# A nanobody against an Entamoeba rhodanese domain

A phenylalanine on a helix, with other phenylalanines nearby, marks the site on this rhodanese domain-containing protein from Entamoeba. Around it lie polar and charged side chains, including those of an acidic C-terminal stretch. The binder is a nanobody.

Target sequence: MDIEVDYINDEQLIQLMKDEKIKLQIFDVRSSDVGTCVIHGAINYRVTELMKKIPQILEKYHNYNYIVVHCMRSQQRGPKCARALKEAFITSKYFSTSNVSIVILAGGFSNFFNKHFQEEDLFDSIE

Starting nanobody: EVQLVESGGGLVQPGGSLRLSCAASGFTFSSYFTMWVRQAPGKGLEWVATIFVDEDSKDYVDSVKGRFTISRDNAKKSLYLQMNSLRAEDTAVYYCAKNAIGKGFKFMQYRGQGTLVTVSS

Predicted structure:
């Protein structure tokens, strides 16, 4: 069964981040390429770490509006993790009662940073 | 203290080439994304190119793709921009910068003084 996960773009993510009525969690699955910053509010779990934490993630965030997953460019690591998380959600006890949207940030961190680096409130430091 | 010093600007004819350099000090250069931005006369800042911590990851604004090449040398703490096939619309002050988000620092505090590139007949 091929699990398809929707994408959102950088401007859509910013709208979600600024909407106080939206419960949003971002997961950044970069590893050695994470450098010194993440998108504001993101939790950095490398791929293997996120996979191990799927049960805890679903337990904590199943009643959120959005879970957003990304890596540097959202071409391999991000989509892999997003599909795994969505598959686990569909087979979980939460699926029948929760409406969380699990999505991929199109273009990943690089596109978001290159377009929005001057908006400092959109980022957190991890130095 | 963090310092970024641009050099290599000048006057060149359309179709010419320039190589910009940026010498960095005061921070762990290899741990930061670095970029070139530019400001044409009377215009706002435009992002030109980014090079990420894994030196092979590079992004460019569409208007310079195929003409400009960003590079870095972590041992020399230096960032470079090779500019080929220059056009009049490339005329700008060019700044190097690092990502300076969090910890109370603003983007403008981490860019250099800039180097002027003028492309004119």
């Amino acid at each position: 069964m091929d699990i398809e996960v929707d994408y959102i773009n950088d401007e859509q993510l910013i709208q979600l981040m600024k909407d106080e009525k939206i419960k949003l969690q971002i997961f950044d699955v970069r590893s050695s390429d994470v450098g010194t910053c993440v998108i504001h509010g993101a939790i950095n779990y490398r791929v293997t770490e996120l996979m191990k934490k799927i049960p805890q993630i679903l337990e904590k965030y199943h009643n959120y509006n959005y879970i957003v997953v990304h890596c540097m460019r959202s071409q391999q690591r991000g989509p892999k993790c997003a599909r795994a998380l969505k598959e686990a959600f569909i087979t979980s006890k939460y699926f029948s009662t929760s409406n969380v949207s699990i999505v991929i940030l199109a273009g990943g961190f690089s596109n978001f940073f290159n377009k929005h680096f001057q908006e400092e409130d959109l980022f957190d430091s991890i130095e | 203290e963090v310092q970024l010093v641009e050099s290599g600007g000048g006057l060149v004819q359309p179709g010419g080439s320039l190589r910009l350099s940026c010498a960095a000090s005061g921070f762990t250069f290899s741990s930061y994304f670095t970029m070139w931005v530019r400001q044409a006369p009377g215009k706002g800042l435009e992002w030109v190119a980014t090079i990420f911590v894994d030196e092979d990851s590079k992004d460019y604004v569409d208007s310079v793709k195929g003409r400009f090449t960003i590079s870095r040398d972590n041992a020399k703490k230096s960032l470079y921009l090779q500019m080929n096939s220059l056009r009049a619309e490339d005329t700008a002050v060019y700044y190097c910068a690092k990502n300076a988000i969090g910890k109370g620092f603003k983007f403008m505090q981490y860019r250099g003084q800039g180097t002027l590139v003028t492309v004119s007949s």

Every structure and every effect on binding here comes from calculation, not from experiment. Residues are numbered sequentially along each chain, without an antibody numbering scheme.

At the start, the helical phenylalanine, target Phe113, touches binder Phe33, Met35 and Asn99, while target Phe117 lies against Met35 and the framework residues Val37 and Trp47. CDR2 faces target Met72, Arg73, Ser110 and Asn114, and CDR3 runs alongside the C-terminal stretch. Each candidate carries mutations in the nanobody and is compared with the baseline, the best design up to that point.

## 1. Phe52Lys

Phe52Lys, in CDR2, is predicted to bind more weakly. The original ring rests on target Met72 and Ser110, and a flexible, charged lysine is probably a poor substitute. The variant has no reliable pose to confirm this.

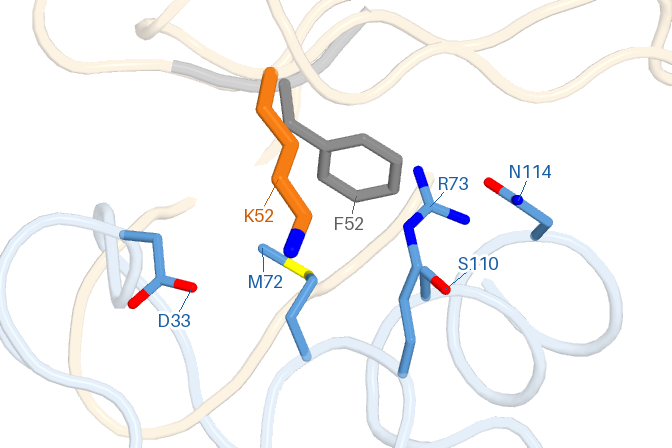
Phe52Lys laid onto the earlier design's pose, with the old side chain gray, the new one orange, and target Asp33, Met72, Arg73, Ser110 and Asn114 blue. Only one of the repeated predictions is pictured each time, with dashes for its possible hydrogen bonds; the text goes by what most predictions agree on, which may be fewer bonds.

## 2. Ser57Tyr

The calculation disfavors Ser57Tyr. This CDR2 serine only grazes target Arg73. A bulky ring may be hard to accommodate there, though the tyrosine's placement is uncertain.

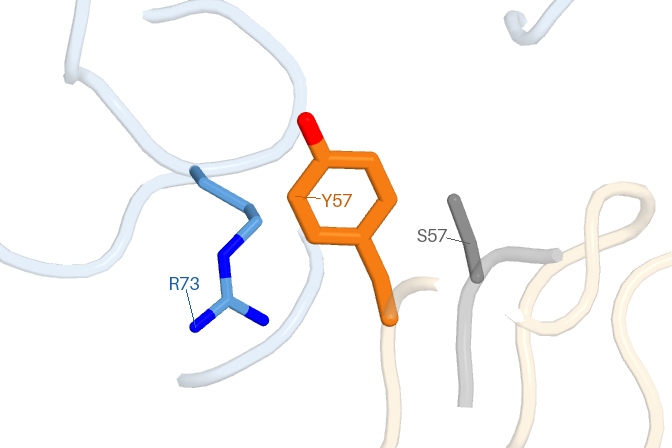
Ser57Tyr beside target Arg73.

## 3. Asp59Trp

With Asp59Trp, the modelled interaction gets weaker. Asp59, in CDR2, forms a salt bridge with target Arg73 and a hydrogen bond to target Asn114. The new pose is unresolved, but losing the carboxylate that serves both partners is a likely cost.

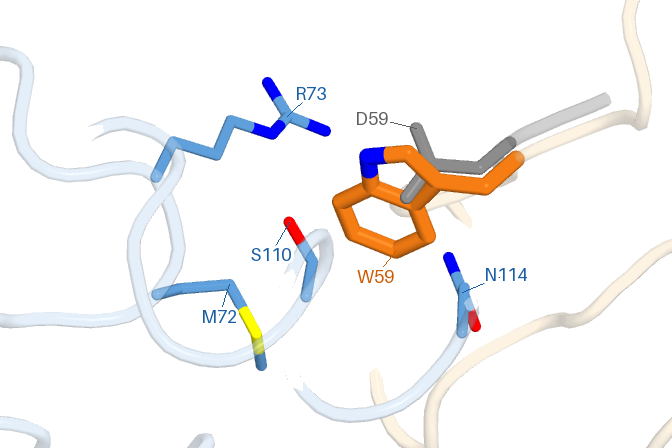
Asp59Trp with target Met72, Arg73, Ser110 and Asn114.

## 4. Lys58Glu/Gly102Gln

Lys58Glu/Gly102Gln leaves predicted binding about the same. Lys58 in CDR2 brushes target Arg73, and Gly102 in CDR3 brushes target Ser125. Both may simply be peripheral, but without a dependable pose or separate variants, offsetting effects remain possible.

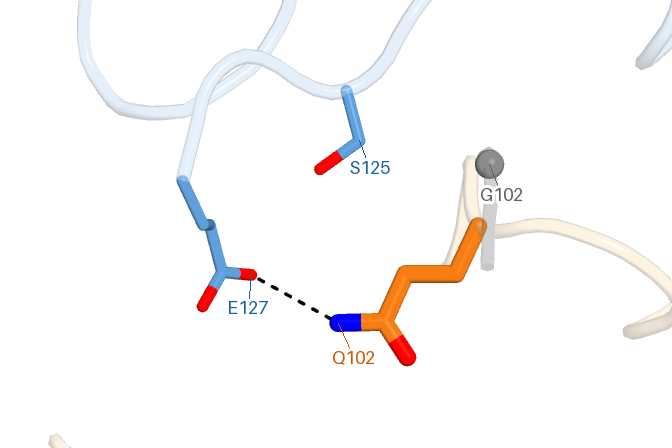
Gly102Gln near target Ser125 and Glu127.

## 5. Phe52Pro

Phe52Pro is less likely to bind, by the model. Proline removes the ring that covers target Met72 and Ser110, and it also constrains the backbone. Either could matter, and the variant is not placed well enough to tell.

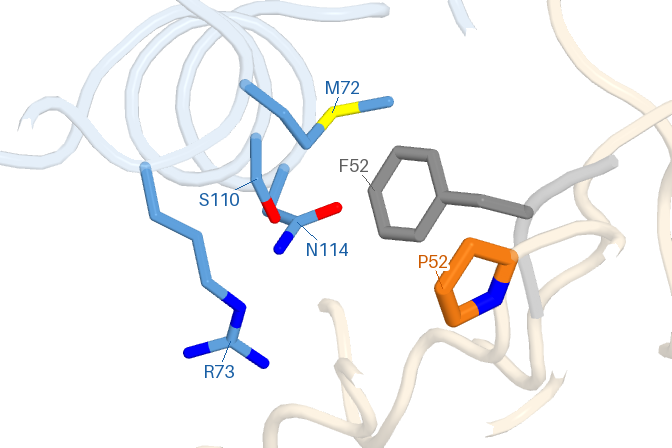
Phe52Pro with target Met72, Arg73, Ser110 and Asn114.

## 6. Ser57Glu

Ser57Glu is neither favored nor disfavored by the calculation. An acid could in principle pair with target Arg73, which the serine hardly reaches, but no trustworthy pose emerges to show such a pair.

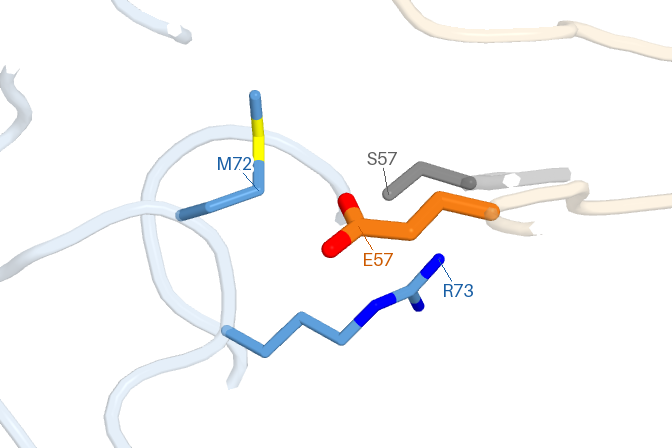
Ser57Glu near target Met72 and Arg73.

## 7. Asn99Ile

Asn99Ile is expected to bind about as well as the starting design, which remains the baseline. Asn99, in CDR3, hydrogen-bonds to target Thr36 and leans on target Phe113. Isoleucine may trade the polar bond for some hydrophobic contact, although its position is uncertain.

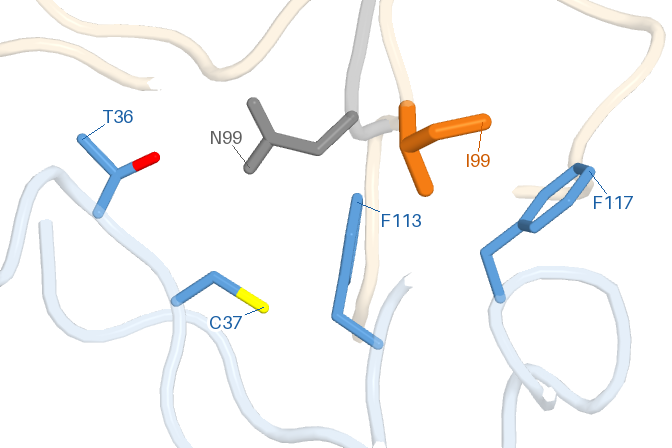
Asn99Ile among target Thr36, Cys37, Phe113 and Phe117.

## 8. Ile101Arg/Met108Arg

Ile101Arg/Met108Arg is predicted to bind far more tightly and becomes the baseline. In CDR3, Ile101 only skims target Asp124 and Ser125. Arg101 instead lies along Ser125 and Glu127, making hydrogen bonds to Glu127 that involve the backbones of both residues. Met108 has no consistent partner, whereas Arg108 just reaches target Glu120.

The surroundings shift too. Binder Leu45 meets target Gln118, binder Phe107 moves from target Phe117 to Cys37 and Phe113, and binder Asn99 loses its packing against Phe113. Positive charge plausibly suits this acidic end of the target. Arg101 has the richer contacts, but this candidate cannot divide the credit between the mutations.

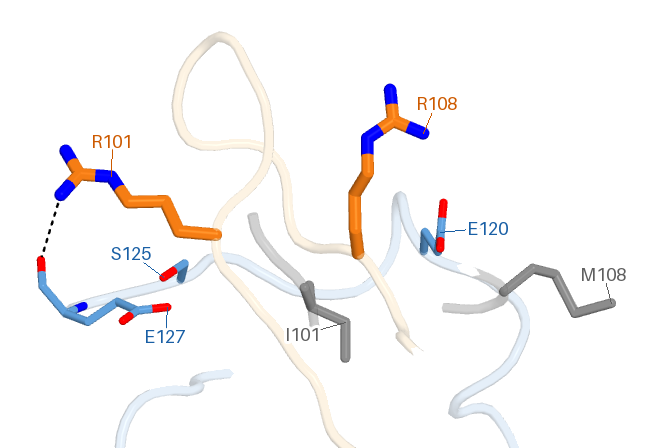
Ile101Arg/Met108Arg, with the old binder laid onto the new pose, beside target Glu120, Ser125 and Glu127.

## 9. Phe52Val

Phe52Val is strongly disfavored by the calculation. Valine is hydrophobic but short, and probably cannot span target Met72 and Ser110 as the ring does. That is an inference, since the variant has no settled pose.

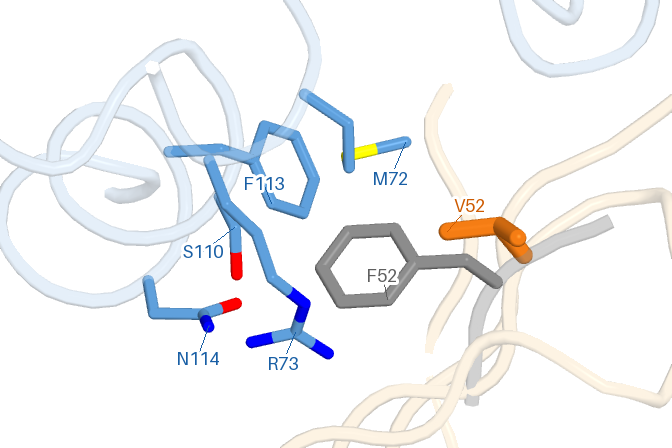
Phe52Val with target Met72, Arg73, Ser110, Phe113 and Asn114.

## 10. Ser57Asp

Ser57Asp is expected to be a stronger binder and is carried forward. A glancing contact with target Arg73 becomes a salt bridge, so binder Asp57 and Asp59 now share that arginine. This apparently outweighs the loss of packing between binder Val53 and target Asp33. Glutamate's neutral result here suggests that reach matters as well as charge, though that candidate has a different baseline.

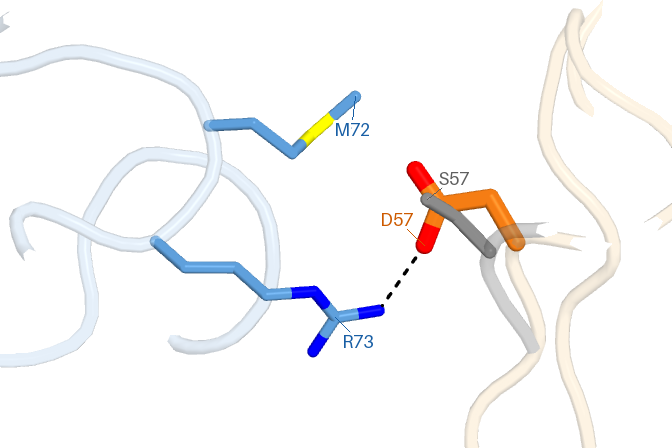
Ser57Asp near target Met72 and Arg73.

## 11. Asp59Ala/Arg101Lys

The modelled interaction gets much weaker with Asp59Ala/Arg101Lys. Ala59 gives up the salt bridge to target Arg73 and the hydrogen bond to Asn114. Lys101 keeps the positive charge but only grazes target Ser125 and Glu127, without the backbone hydrogen bond.

Binder Phe107 also leaves target Cys37 and Phe123, and binder Gln109 leaves Phe117. New contacts from binder Phe33, Phe52 and Lys58 evidently do not compensate. Both mutations remove polar bonds, so neither can be blamed alone.

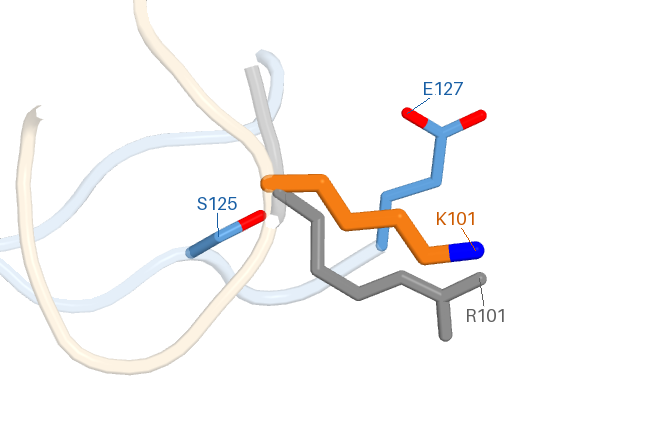
Arg101Lys beside target Ser125 and Glu127.

## 12. Phe33Val

By the model, Phe33Val is much less likely to bind. The CDR1 ring spreads across target Val34, Gly35, Phe109 and Phe113, whereas valine reaches only Phe113. This largely nonpolar surface seems to need a broad side chain to cover it.

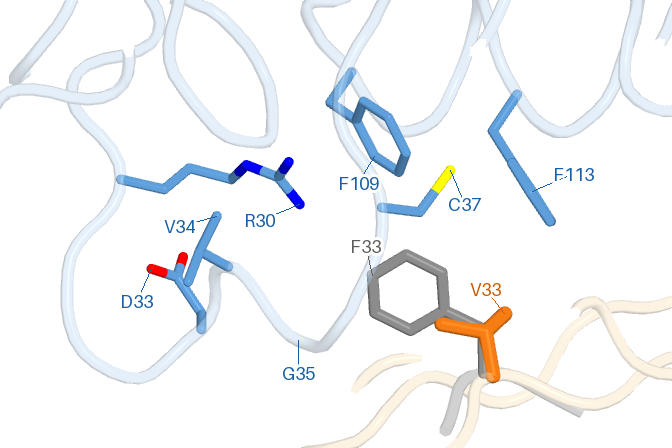
Phe33Val with target residues including Val34, Gly35, Cys37, Phe109 and Phe113.

## 13. Arg101Phe

Arg101Phe is expected to be a far weaker binder. The ring still lies against target Ser125 and Glu127, but the backbone hydrogen bond to Glu127 disappears, as does binder Tyr32's packing against that residue. Elsewhere, binder Phe33 gains target Cys37, and binder Asp57 approaches the like-charged target Asp33.

This single mutation shows that position 101 matters in its own right. Filling the space appears insufficient at an acidic terminus that can also take hydrogen bonds and positive charge.

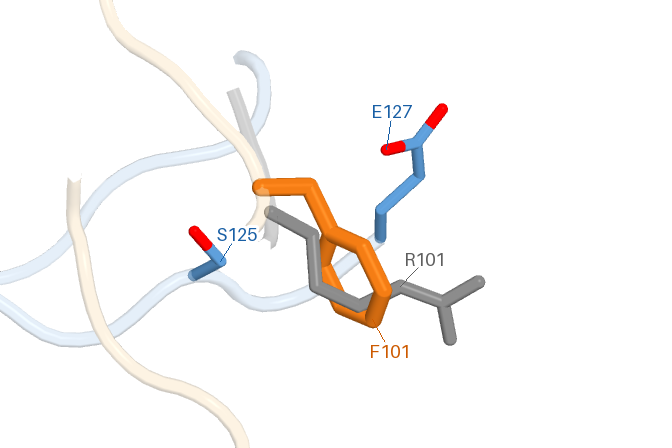
Arg101Phe beside target Ser125 and Glu127.

## 14. Phe105Ala

Predicted binding is essentially unchanged by Phe105Ala, and the baseline stays. This CDR3 ring makes only marginal contact with target Ser125, and alanine has no steady partner, so there seems little to lose.

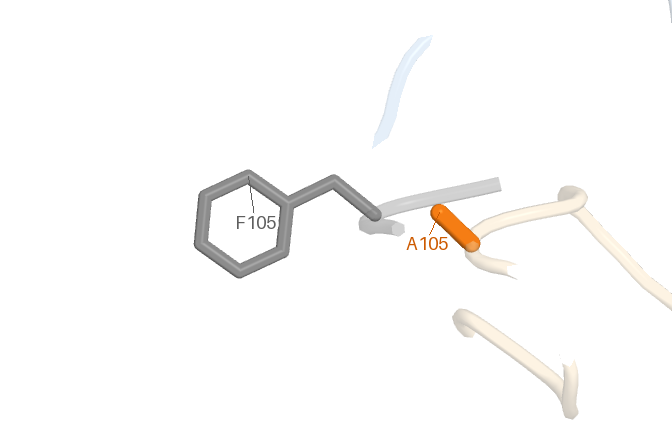
Phe105Ala, with the old binder laid onto the new pose and no target residue close enough to draw.

## 15. Asn99Phe

The calculation favors Asn99Phe, which joins the baseline. By this stage the asparagine scarcely touches target Thr36 and Phe113, while the new ring packs against both Phe113 and Phe117. Binder Phe33 gains target Cys37, and binder Arg108 forms a salt bridge with Glu120, although binder Asp57 comes close to target Asp33.

Aromatic packing is a plausible source of the gain. Isoleucine, neutral on the starting design, may lack the reach, or may there be replacing a better-engaged asparagine.

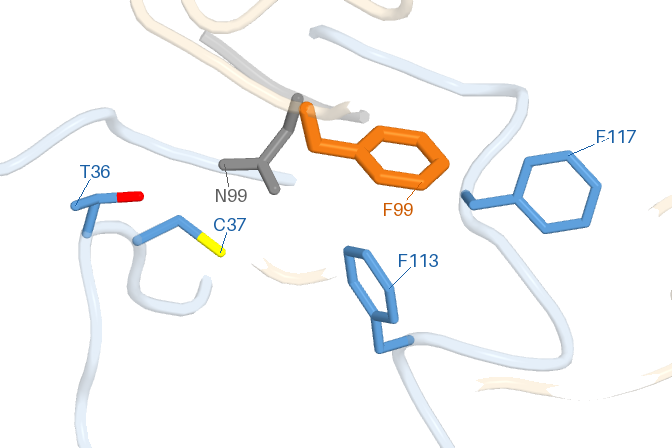
Asn99Phe among target Thr36, Cys37, Phe113 and Phe117.

## 16. Phe105Gly

Phe105Gly leaves the modelled interaction about as strong and is not kept. Both residues merely brush target Ser125. Together with the alanine result, this suggests that the side chain contributes little to the interface.

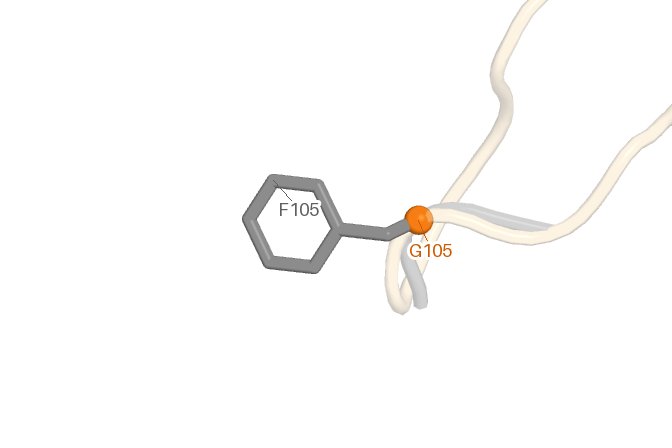
Phe105Gly, with no target residue near enough to draw.

## 17. Phe52Met

Phe52Met is predicted to bind more weakly. Methionine retains the contacts with target Met72 and Ser110, and the only loss is binder Thr50's packing against target Phe113, so the contacts explain little. A flat, rigid ring may fit this spot and support its neighbors better than a flexible chain.

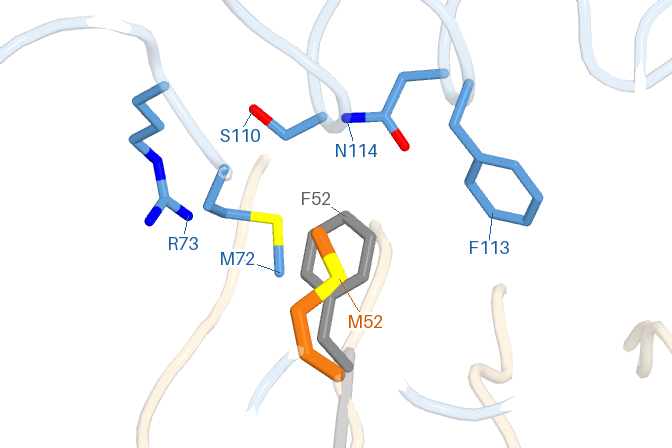
Phe52Met with target Met72, Arg73, Ser110, Phe113 and Asn114.

## 18. Asp59Lys

Asp59Lys is heavily disfavored by the calculation. The salt bridge to target Arg73 and the hydrogen bond to Asn114 both go, and a positive charge now sits beside the arginine, presumably repelling it. Binder Thr50 also loses its packing against target Phe113.

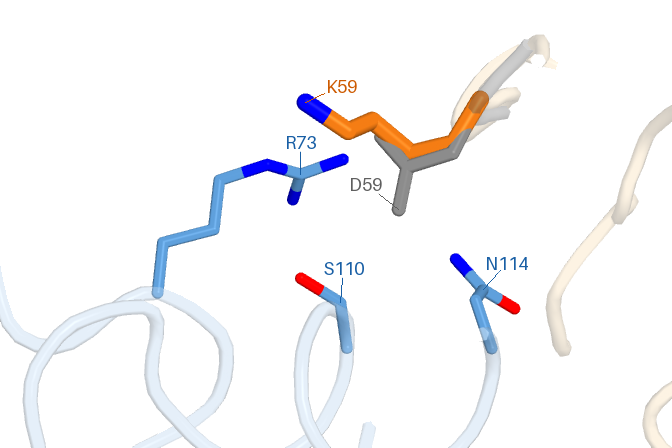
Asp59Lys with target Arg73, Ser110 and Asn114.

## What this target wants

The best design is candidate 15, which carries Ser57Asp/Asn99Phe/Ile101Arg/Met108Arg. It is predicted to bind far more tightly than the start, and its interface is modelled with confidence.

Final nanobody: EVQLVESGGGLVQPGGSLRLSCAASGFTFSSYFTMWVRQAPGKGLEWVATIFVDEDDKDYVDSVKGRFTISRDNAKKSLYLQMNSLRAEDTAVYYCAKFARGKGFKFRQYRGQGTLVTVSS

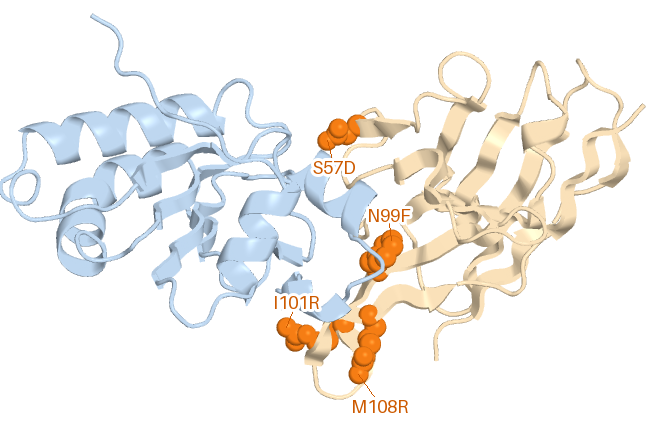
The final complex, with the target pale blue, the binder pale orange and the side chains that differ from the start as orange spheres.

The predictions favor aromatic cover for the target's phenylalanines. Binder Phe33, Phe99 and Phe107 gather around target Phe113, while Met35, Val37, Leu45 and Trp47 meet target Phe117. Of these, only positions 33 and 99 are varied, and phenylalanine does best at both. It is also preferred at binder position 52, against target Met72 and Ser110, over lysine, proline, valine and methionine.

Around that core, the predictions favor complementary charge. Aspartates at binder positions 57 and 59 engage target Arg73, with Asp59 also bonding to Asn114. Binder Arg101 holds the target's terminal Glu127, and Arg108 pairs with Glu120, though its contribution is never isolated. Position 105 tolerates losing its ring. By the model, the things to avoid are a small side chain at 33, losing the ring at 52, tyrosine at 57, a bulky or positive replacement at 59, and a purely hydrophobic residue at 101.